This site asks a binder to solve two problems at once. Its greasy side chains, including a tryptophan, offer surface for close packing, but acidic and basic residues sit among them, so every charge on the binder has to land near the right partner. The target is a leucine rich repeat variant from Streptomycetaceae, and the binder is a nanobody. Everything said here about structure and binding comes from computer prediction, not from measurement.

Target sequence: MEEQQPSTSAPTTGCDRSTGPDLRNGLQNDLRNDLRNDPWDDLMDQLLDDPSEEVRRAATLRTRDTAALWRAAEDVPAVRAAAAANPHAPADLLAELADDHDGDVRAAVVRNPACPPGLRHRVAAAHAQAPSPCTPKH

Starting binder sequence: EVQLQESGGGLVQAGGSLRLSCAASGSIFDFYLMGWYRQAPGKQREVVAVIFKNGTTRYVDSVKGRFTISRDNAKNTVYLQMNSLKPEDTAVYYCNVELGPESPEEEWGKGTLVTVSS

Predicted structure:
């Protein structure tokens, strides 16, 4: 099966802050950089902050760093979808992305094996209702 | 199924150069990411360099300025040009490919030994 990324000319912006407020995640990221257990450890921080969204997307699909996944949730849609597809995505991150404006992001949440069944059912129920740009879903 | 074939390893003097090749075989040539990794004796496998479909390259700090990753899409092959080799570069070098951004499949090569003598 051939998977081609749609080309985008939109400028990419890096995440400027994490929405995961646990300060231990920040400290754990610092200690993680000192503990090399993954073949990608030496490159991951560079890739997660790369100016190219294609590079950030690849890193986001691969990272185990939950603070980075929360930062990716504020990135462009392709990177947000990668965070939603990541098998290490925490359930509260998936719940956040389940309400994403972009349909590809919401679809990635539903397809993620880590997605809690209750969340999957809520997203499916919301899809069954006709969307309205003037009337937000509640 | 994608098969990987590394080549180009060998014994070289410190300061010398080698060029590694990794040919991916099979019916699929459109890869998302290719990379080189190395495993020195007694150490974990670590990334050396990666190249993305869009041509972006990234290197670990220990090889920047000395190693260059490149690819030939028509041959479905990635290369690692290694210059100014040091004894610390001695390792088995492996390549890996990813076929798509939503595919978690990672295909490992069998490795090629690089020995850098002082």
């Amino acid at each position: 099966m051939e998977e081609q990324q749609p080309s985008t000319s939109a400028p990419t912006t890096g995440c400027d802050r994490s929405t995961g407020p646990d300060l231990r995640n920040g400290l754990q990221n610092d200690l993680r950089n000192d503990l090399r257990n993954d073949p990608w450890d030496d490159l991951m921080d560079q890739l997660l902050d790369d100016p190219s969204e294609e590079v950030r997307r690849a890193a986001t699909l691969r990272t185990r760093d939950t603070a980075a996944l929360w930062r990716a949730a504020e990135d462009v849609p392709a990177v947000r979808a990668a965070a939603a597809a990541n098998p290490h995505a925490p359930a509260d991150l998936l719940a956040e992305l389940a309400d994403d404006h972009d349909g590809d992001v919401r679809a990635a949440v539903v397809r993620n094996p880590a997605c809690p069944p209750g969340l999957r059912h809520r997203v499916a129920a919301a899809h069954a209702q006709a969307p309205s740009p003037c009337t937000p879903k509640h | 199924e994608v098969q990987l074939q590394e080549s180009g390893g060998g014994l070289v003097q410190a300061g010398g150069s080698l060029r590694l090749s990794c040919a991916a075989s099979g019916s699929i040539f459109d890869f998302y990411l290719m990379g080189w990794y190395r495993q020195a004796p007694g150490k974990q496998r670590e990334v050396v360099a990666v190249i993305f479909k869009n041509g972006t390259t990234r290197y670990v700090d220990s090889v920047k300025g000395r190693f260059t990753i490149s690819r030939d899409n028509a041959k479905n092959t990635v290369y690692l040009q290694m210059n100014s080799l040091k004894p610390e570069d001695t390792a088995v070098y492996y390549c890996n490919v990813e076929l798509g951004p939503e595919s978690p499949e990672e295909e490992w090569g069998k490795g090629t030994l690089v020995t850098v003598s002082s």

Residues are numbered sequentially along each chain. On the target, Trp40, Leu43, Leu47, Val55 and Ala58 form the greasy part of the site. Asp42, Asp50 and Glu54 bring negative charge, and Arg57, Arg62 and Arg111 bring positive charge. In the starting model, the binder's Phe52 sits against Leu47, Val55 and Ala58, its Arg58 pairs with Asp50, and acidic residues in its CDR3 face the arginines. Each design below changes the baseline, the best binder so far, and each is worth a guess before reading on.

### Design 1: P104G

Pro104 lies in the binder's CDR3 and has no steady contact with the target. Applied to this binder, P104G is predicted to be beneficial for binding, so Gly104 joins the baseline. The pose shifts: Gly104 makes a glancing contact with target Leu61, Glu98 now forms a salt bridge with Arg57, and the backbone of Pro101 hydrogen-bonds to Arg57. Tyr32 loses its packing on Glu54, and Val50 its packing on Leu43. Glycine is smaller and more flexible than proline, which may let the loop resettle.

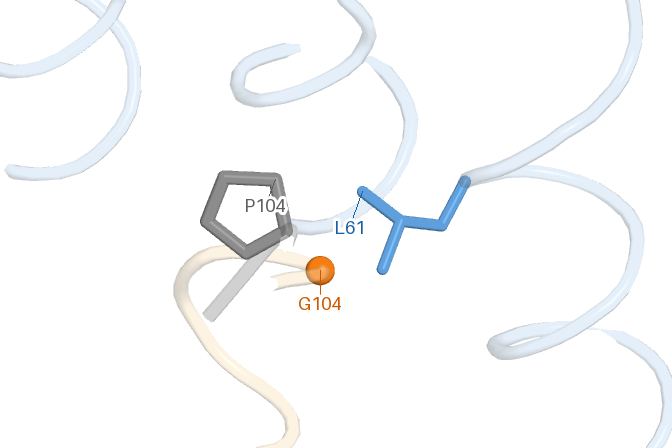
Close-up of P104G near target Leu61, with the old side chain in gray, the new one in orange and the target in blue. These views use one predicted model apiece and draw its polar contacts as dashes; the text follows the consensus of the predictions, so the two can differ.

### Design 2: F29S + Y32F

Both mutations are in CDR1. Phe29 has no steady target contact, while Tyr32 lightly touches Glu54 and Arg57. The double variant is predicted to show weaker binding than the baseline, which stays unchanged. The model gives no trustworthy placement for either new residue, so the contacts cannot explain the loss, and the pair alone cannot say which mutation is responsible.

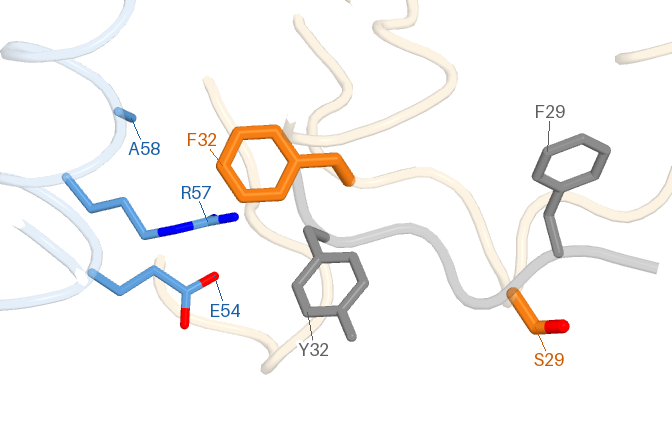
Close-up of F29S + Y32F, with target Glu54, Arg57 and Ala58.

### Design 3: Y32F

Here the Tyr32 mutation stands alone, removing a hydroxyl from a ring that grazes Glu54 and Arg57. The takeaway for Y32F is that predicted binding holds steady, and the baseline keeps Tyr32. Phe32 makes the same light contacts in a slightly shifted pose, so the hydroxyl seems to contribute little. By comparison, the predicted cost of the previous design probably comes from F29S.

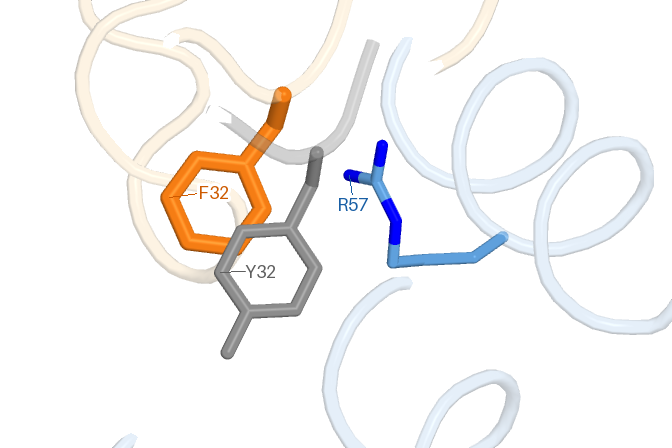
Close-up of Y32F beside target Arg57.

### Design 4: F52K + R58S

These CDR2 mutations replace an aromatic ring and a positive charge. Phe52 packs against Glu54, Val55 and Ala58; Arg58 lies along Leu47 and forms a salt bridge with Asp50. The comment attached to F52K + R58S is that it seems, by prediction, to hurt binding badly. The baseline stands. Neither new residue can be placed reliably. Lysine is a poor substitute for a greasy ring, and serine cannot pair with Asp50, but the two effects are not separated here.

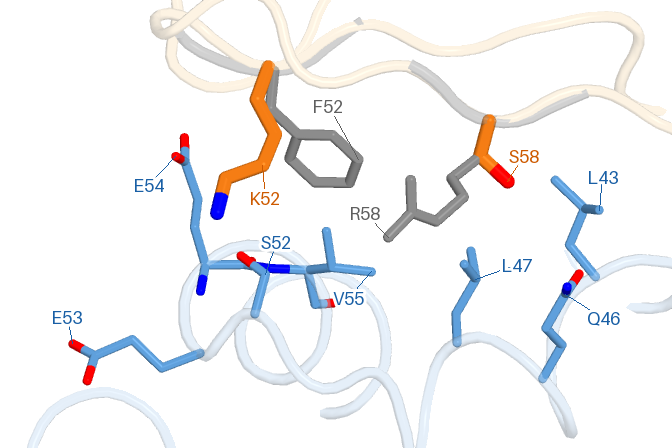
Close-up of F52K + R58S, with target Leu43, Gln46, Leu47, Ser52, Glu53, Glu54 and Val55.

### Design 5: N54D

Asn54, in CDR2, has only a light contact with target Ser52. The mutation keeps the size similar but adds a negative charge. With N54D, this binder is predicted to grip the target about the same, so Asn54 stays in the baseline. Asp54 hydrogen-bonds to Ser52, and Thr56 now packs against Val55. These contacts look favorable, and they don't explain why the prediction fails to improve.

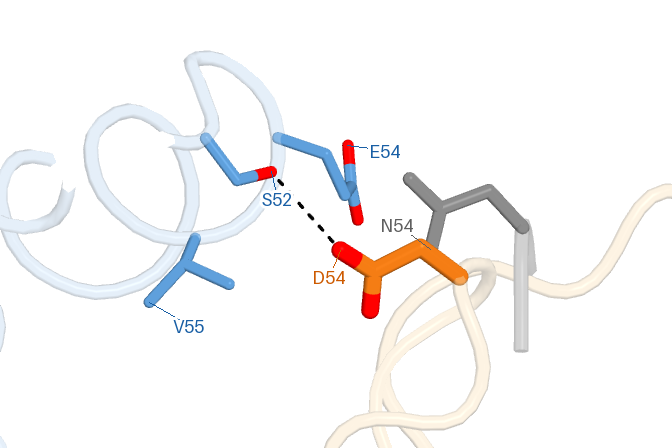
Close-up of N54D, with target Ser52, Glu54 and Val55.

### Design 6: L33Q + R58F

Leu33, in CDR1, brushes Ala58 and Arg62 of the target, while the binder's Arg58 again spans Leu47 and Asp50. The sequence containing L33Q + R58F is predicted to bind the target much more loosely, and the baseline is kept. No dependable placement emerges for either residue. Phenylalanine is greasy enough for Leu47 but cannot answer the charge of Asp50, which may be part of the problem.

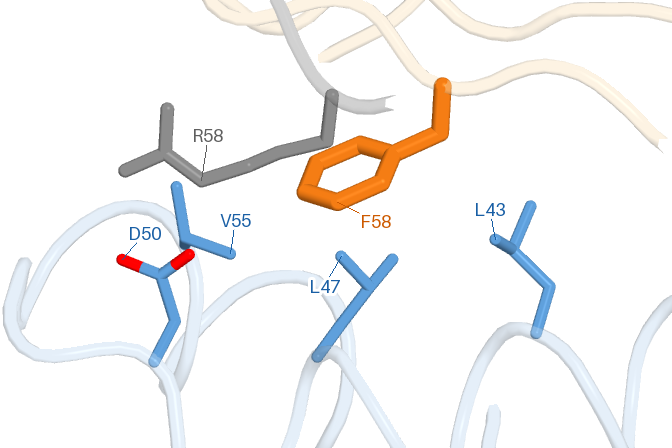
Close-up of R58F, with target Leu43, Leu47, Asp50 and Val55.

### Design 7: Y32F + L33T

Tyr32 grazes Glu54 and Arg57, and Leu33 grazes Ala58 and Arg62. Applied to this binder, Y32F + L33T is predicted to be beneficial for binding the target, and both mutations enter the baseline. Thr33 now packs against Trp40 and Ala58, Lys53 and Asn54 settle against Glu54, and Asn54 hydrogen-bonds to Ser52. Since Y32F alone is predicted to be neutral, L33T probably supplies the gain, perhaps because its smaller side chain fits better beside Trp40.

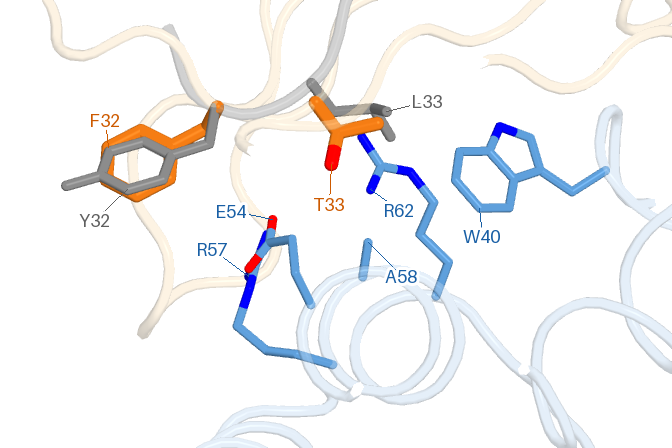
Close-up of Y32F + L33T, with target Trp40, Glu54, Arg57, Ala58 and Arg62.

### Design 8: N54D + E98G

Asn54 hydrogen-bonds to Ser52 and leans on Glu54. Glu98, in CDR3, forms a salt bridge with Arg57 and packs on Leu61. The N54D + E98G variant is predicted to show weaker binding than the baseline, which does not change. Asp54 keeps only its contact with Glu54, and Gly98 has no steady contact. Leu99 moves onto Leu47, Ala58 and Ala59, but Tyr37 loses Pro39 and Trp40. A missing negative charge opposite Arg57 is a plausible cause, though the pair leaves this open.

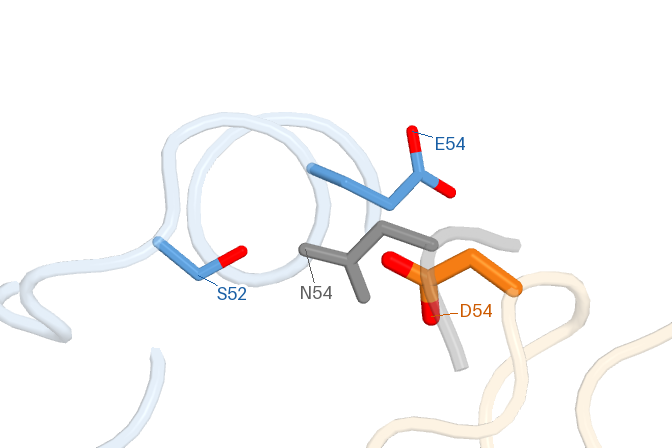
Close-up of N54D, with target Ser52 and Glu54.

### Design 9: F52L

Phe52 now packs against Trp40, Leu47, Val55 and Ala58. The mutation keeps it greasy but removes the aromatic ring. The takeaway for F52L is that predicted binding deteriorates sharply, so Phe52 remains. Leu52 reaches only Glu54 and Val55, and Tyr37 and Thr33 both lose Trp40. Leucine is smaller and not aromatic, so it probably cannot cover the same greasy surface.

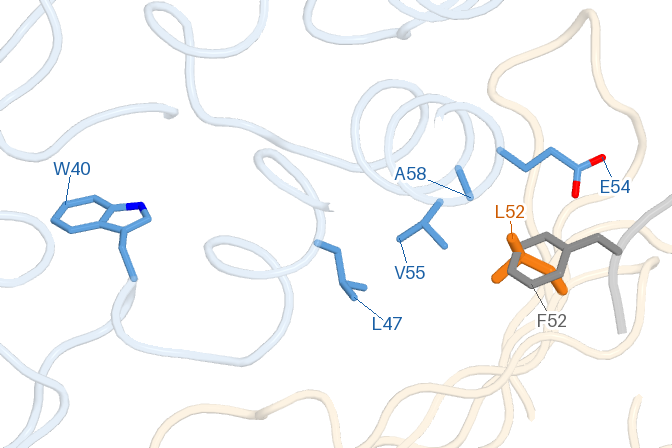
Close-up of F52L, with target Trp40, Leu47, Glu54, Val55 and Ala58.

### Design 10: T33E + P101K

Thr33 packs against Trp40 and Ala58, and Pro101, in CDR3, rests on Arg57. The comment attached to T33E + P101K is that it seems, in the model, to hurt binding severely. The baseline is retained. Neither new side chain is placed with any certainty. Lysine would bring positive charge toward Arg57, and glutamate would bring charge to a greasy spot, so either could contribute.

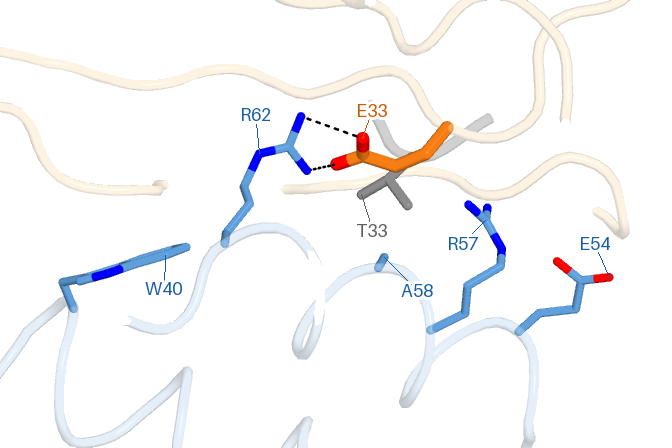
Close-up of T33E, with target Trp40, Glu54, Arg57, Ala58 and Arg62.

### Design 11: N54D

This mutation returns on the newer baseline, where Asn54 already hydrogen-bonds to Ser52 and packs on Glu54. With N54D, this binder is predicted to grip the target better, and Asp54 is carried forward. It keeps both contacts, while Glu98 loses Leu61 and comes near the like-charged Glu54. The contacts don't account for the gain. The result does suggest that E98G caused the predicted loss when the two were combined.

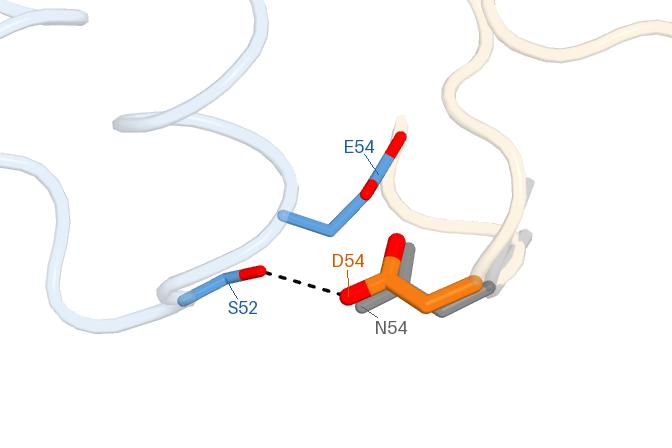
Close-up of N54D on the newer baseline, with target Ser52 and Glu54.

### Design 12: N96D + G104L

Both positions are in CDR3. Asn96 has no steady target contact, and Gly104 only skims Leu61. The sequence containing N96D + G104L is predicted to bind the target far more loosely, leaving the baseline as it was. Neither new residue gains a steady contact, and the shifted pose costs Thr33 and Tyr37 their contacts with Trp40. Leucine's bulk may disturb the loop, but N96D cannot be ruled out.

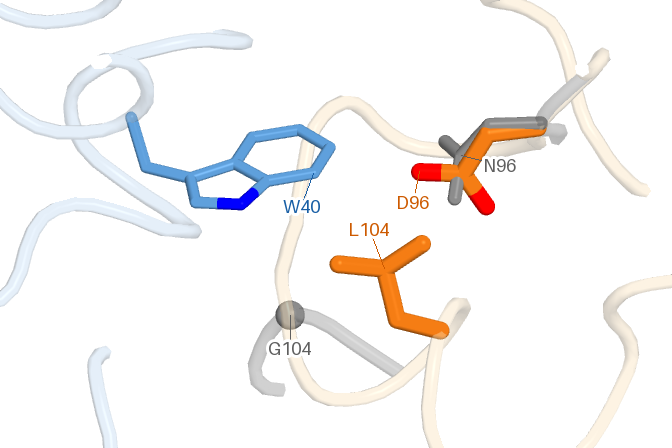
Close-up of N96D + G104L, with target Trp40.

### Design 13: T56L + E98Y

Thr56, in CDR2, packs on Val55. Glu98 forms a salt bridge with Arg57 while sitting near Glu54. Applied to this binder, T56L + E98Y is predicted to be strongly detrimental to binding the target, so neither is adopted. Tyr98 packs on Leu61 and Arg62 and hydrogen-bonds to the backbone of Leu61, yet the salt bridge is gone, as is Asp54's bond to Ser52. The lost charge pairing may outweigh the new contacts, though T56L may also contribute.

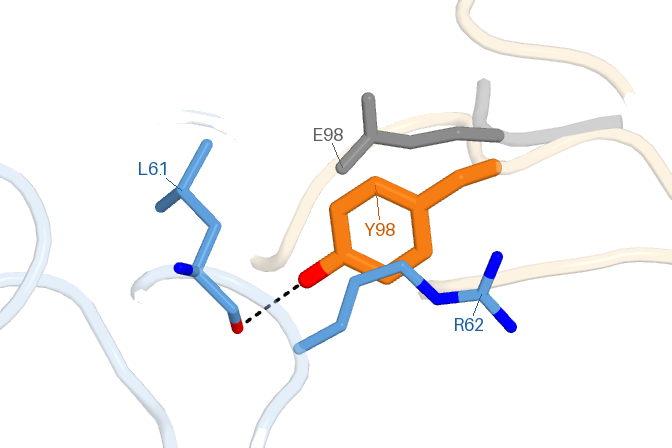
Close-up of E98Y, with target Leu61 and Arg62.

### Design 14: T33D

Thr33 packs against Trp40, and the mutation puts a negative charge there. The T33D variant is predicted to show much weaker binding than the baseline, which keeps Thr33. Asp33 does gain a salt bridge with Arg62, but Tyr37 loses its packing on Trp40 and Val47 its backbone hydrogen bond with Pro39. A charged side chain probably suits the surface of Trp40 poorly.

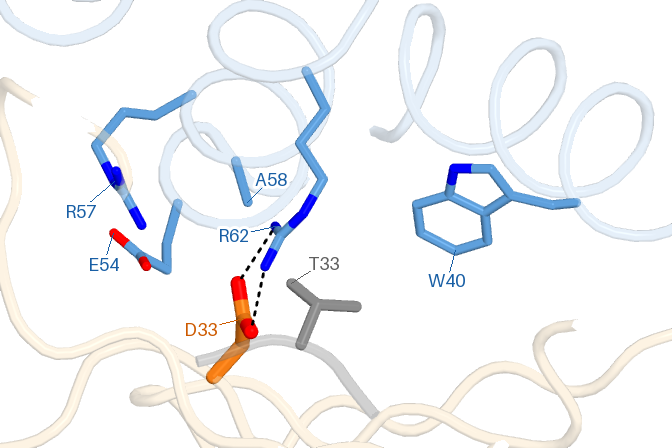
Close-up of T33D, with target Trp40, Glu54, Arg57, Ala58 and Arg62.

### Design 15: V50A + P101D

Val50, in CDR2, packs on Trp40, and Pro101 rests on Arg57. The takeaway for V50A + P101D is that predicted binding deteriorates markedly, and the baseline holds. Ala50 has no steady contact, the backbone of Asp101 hydrogen-bonds to Arg57, and Thr33 and Tyr37 come away from Trp40. Alanine is likely too small to replace valine's greasy contact, but the share of each mutation is unknown.

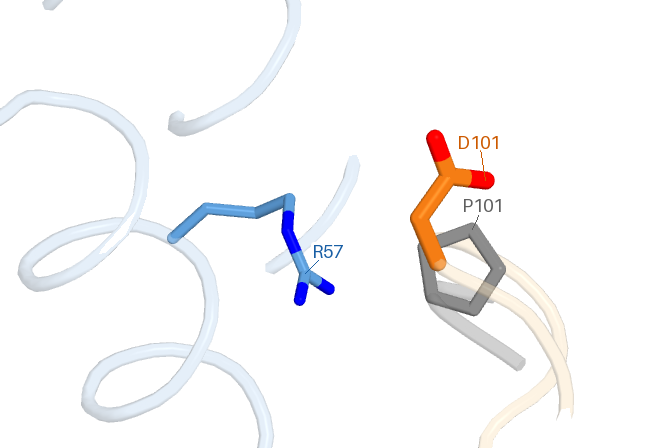
Close-up of P101D beside target Arg57.

### Design 16: R58V

The binder's Arg58 packs on Leu47 and pairs with Asp50, and this mutation tests the position alone. The comment attached to R58V is that it seems, by prediction, to hurt binding badly. Arg58 stays. The model finds no reliable placement for Val58. Valine can offer grease to Leu47 but no charge to Asp50, so the salt bridge probably matters.

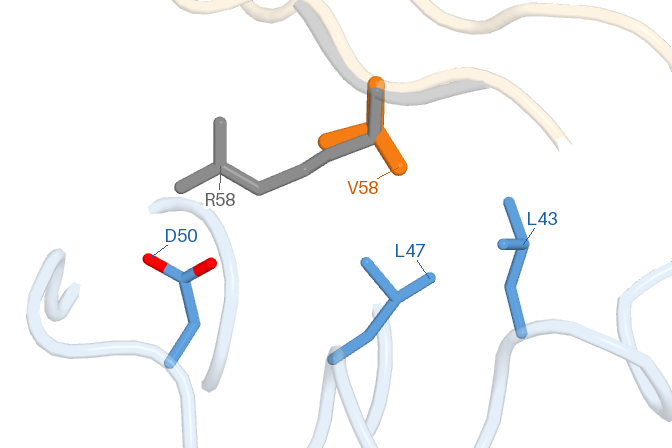
Close-up of R58V, with target Leu43, Leu47 and Asp50.

### Design 17: K53M

Lys53, in CDR2, packs on Glu54. Methionine is also long but carries no charge. With K53M, this binder is predicted to grip the target far worse, so Lys53 is kept. Met53 still lies against Glu54, but Phe52 loses Trp40 and Pro101 loses Arg57. The missing positive charge beside Glu54 is a likely reason.

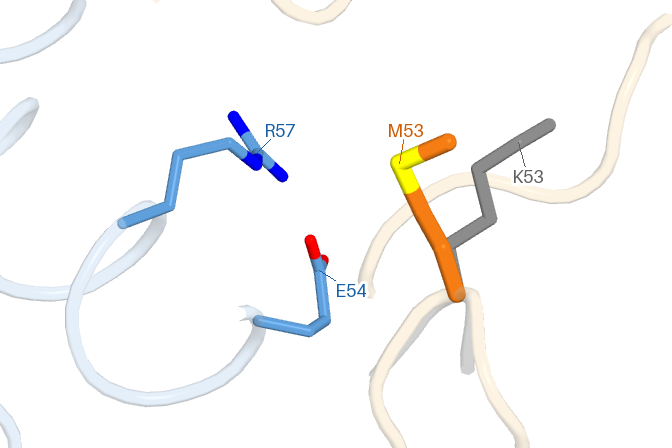
Close-up of K53M, with target Glu54 and Arg57.

### What this target wants from a binder

The best design carries P104G, Y32F, L33T and N54D, and is predicted to bind far better than the start.

Final binder sequence: EVQLQESGGGLVQAGGSLRLSCAASGSIFDFFTMGWYRQAPGKQREVVAVIFKDGTTRYVDSVKGRFTISRDNAKNTVYLQMNSLKPEDTAVYYCNVELGPESGEEEWGKGTLVTVSS

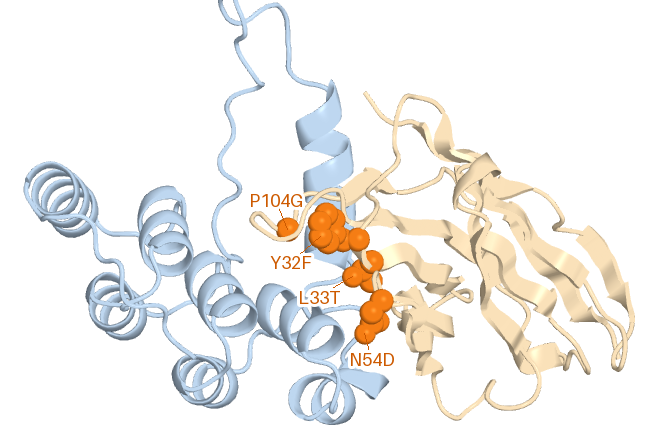
The whole final complex, with the target in pale blue, the binder in pale orange and the changed side chains as orange spheres.

The predictions favor an aromatic ring at position 52, since even leucine appears to cost a great deal there. They favor arginine at 58, where it meets both Leu47 and Asp50, and lysine at 53 beside Glu54. Position 33 favors a small, uncharged residue next to Trp40: threonine does well in the model, while aspartate is predicted to do much worse despite gaining a salt bridge.

In CDR3, the predictions favor glutamate at 98, facing Arg57. Glycine there appears costly, and tyrosine fares badly alongside T56L. Glycine beats proline at 104, while leucine there is tested only together with N96D. Aspartate at 54 is neutral in one background and helpful in another, so its value seems to depend on its surroundings. Tyrosine and phenylalanine look interchangeable at 32, and Phe29 seems worth keeping despite its lack of steady contact.

Val50 and Pro101 touch Trp40 and Arg57 in the final model, but they change only in combinations, so their individual worth is unsettled. Tyr37 and Val47 also hold the Trp40 region and are never varied. Overall, the predictions favor keeping the greasy contacts around Trp40 intact, matching each charge to its opposite, and not trading either for a single new contact elsewhere.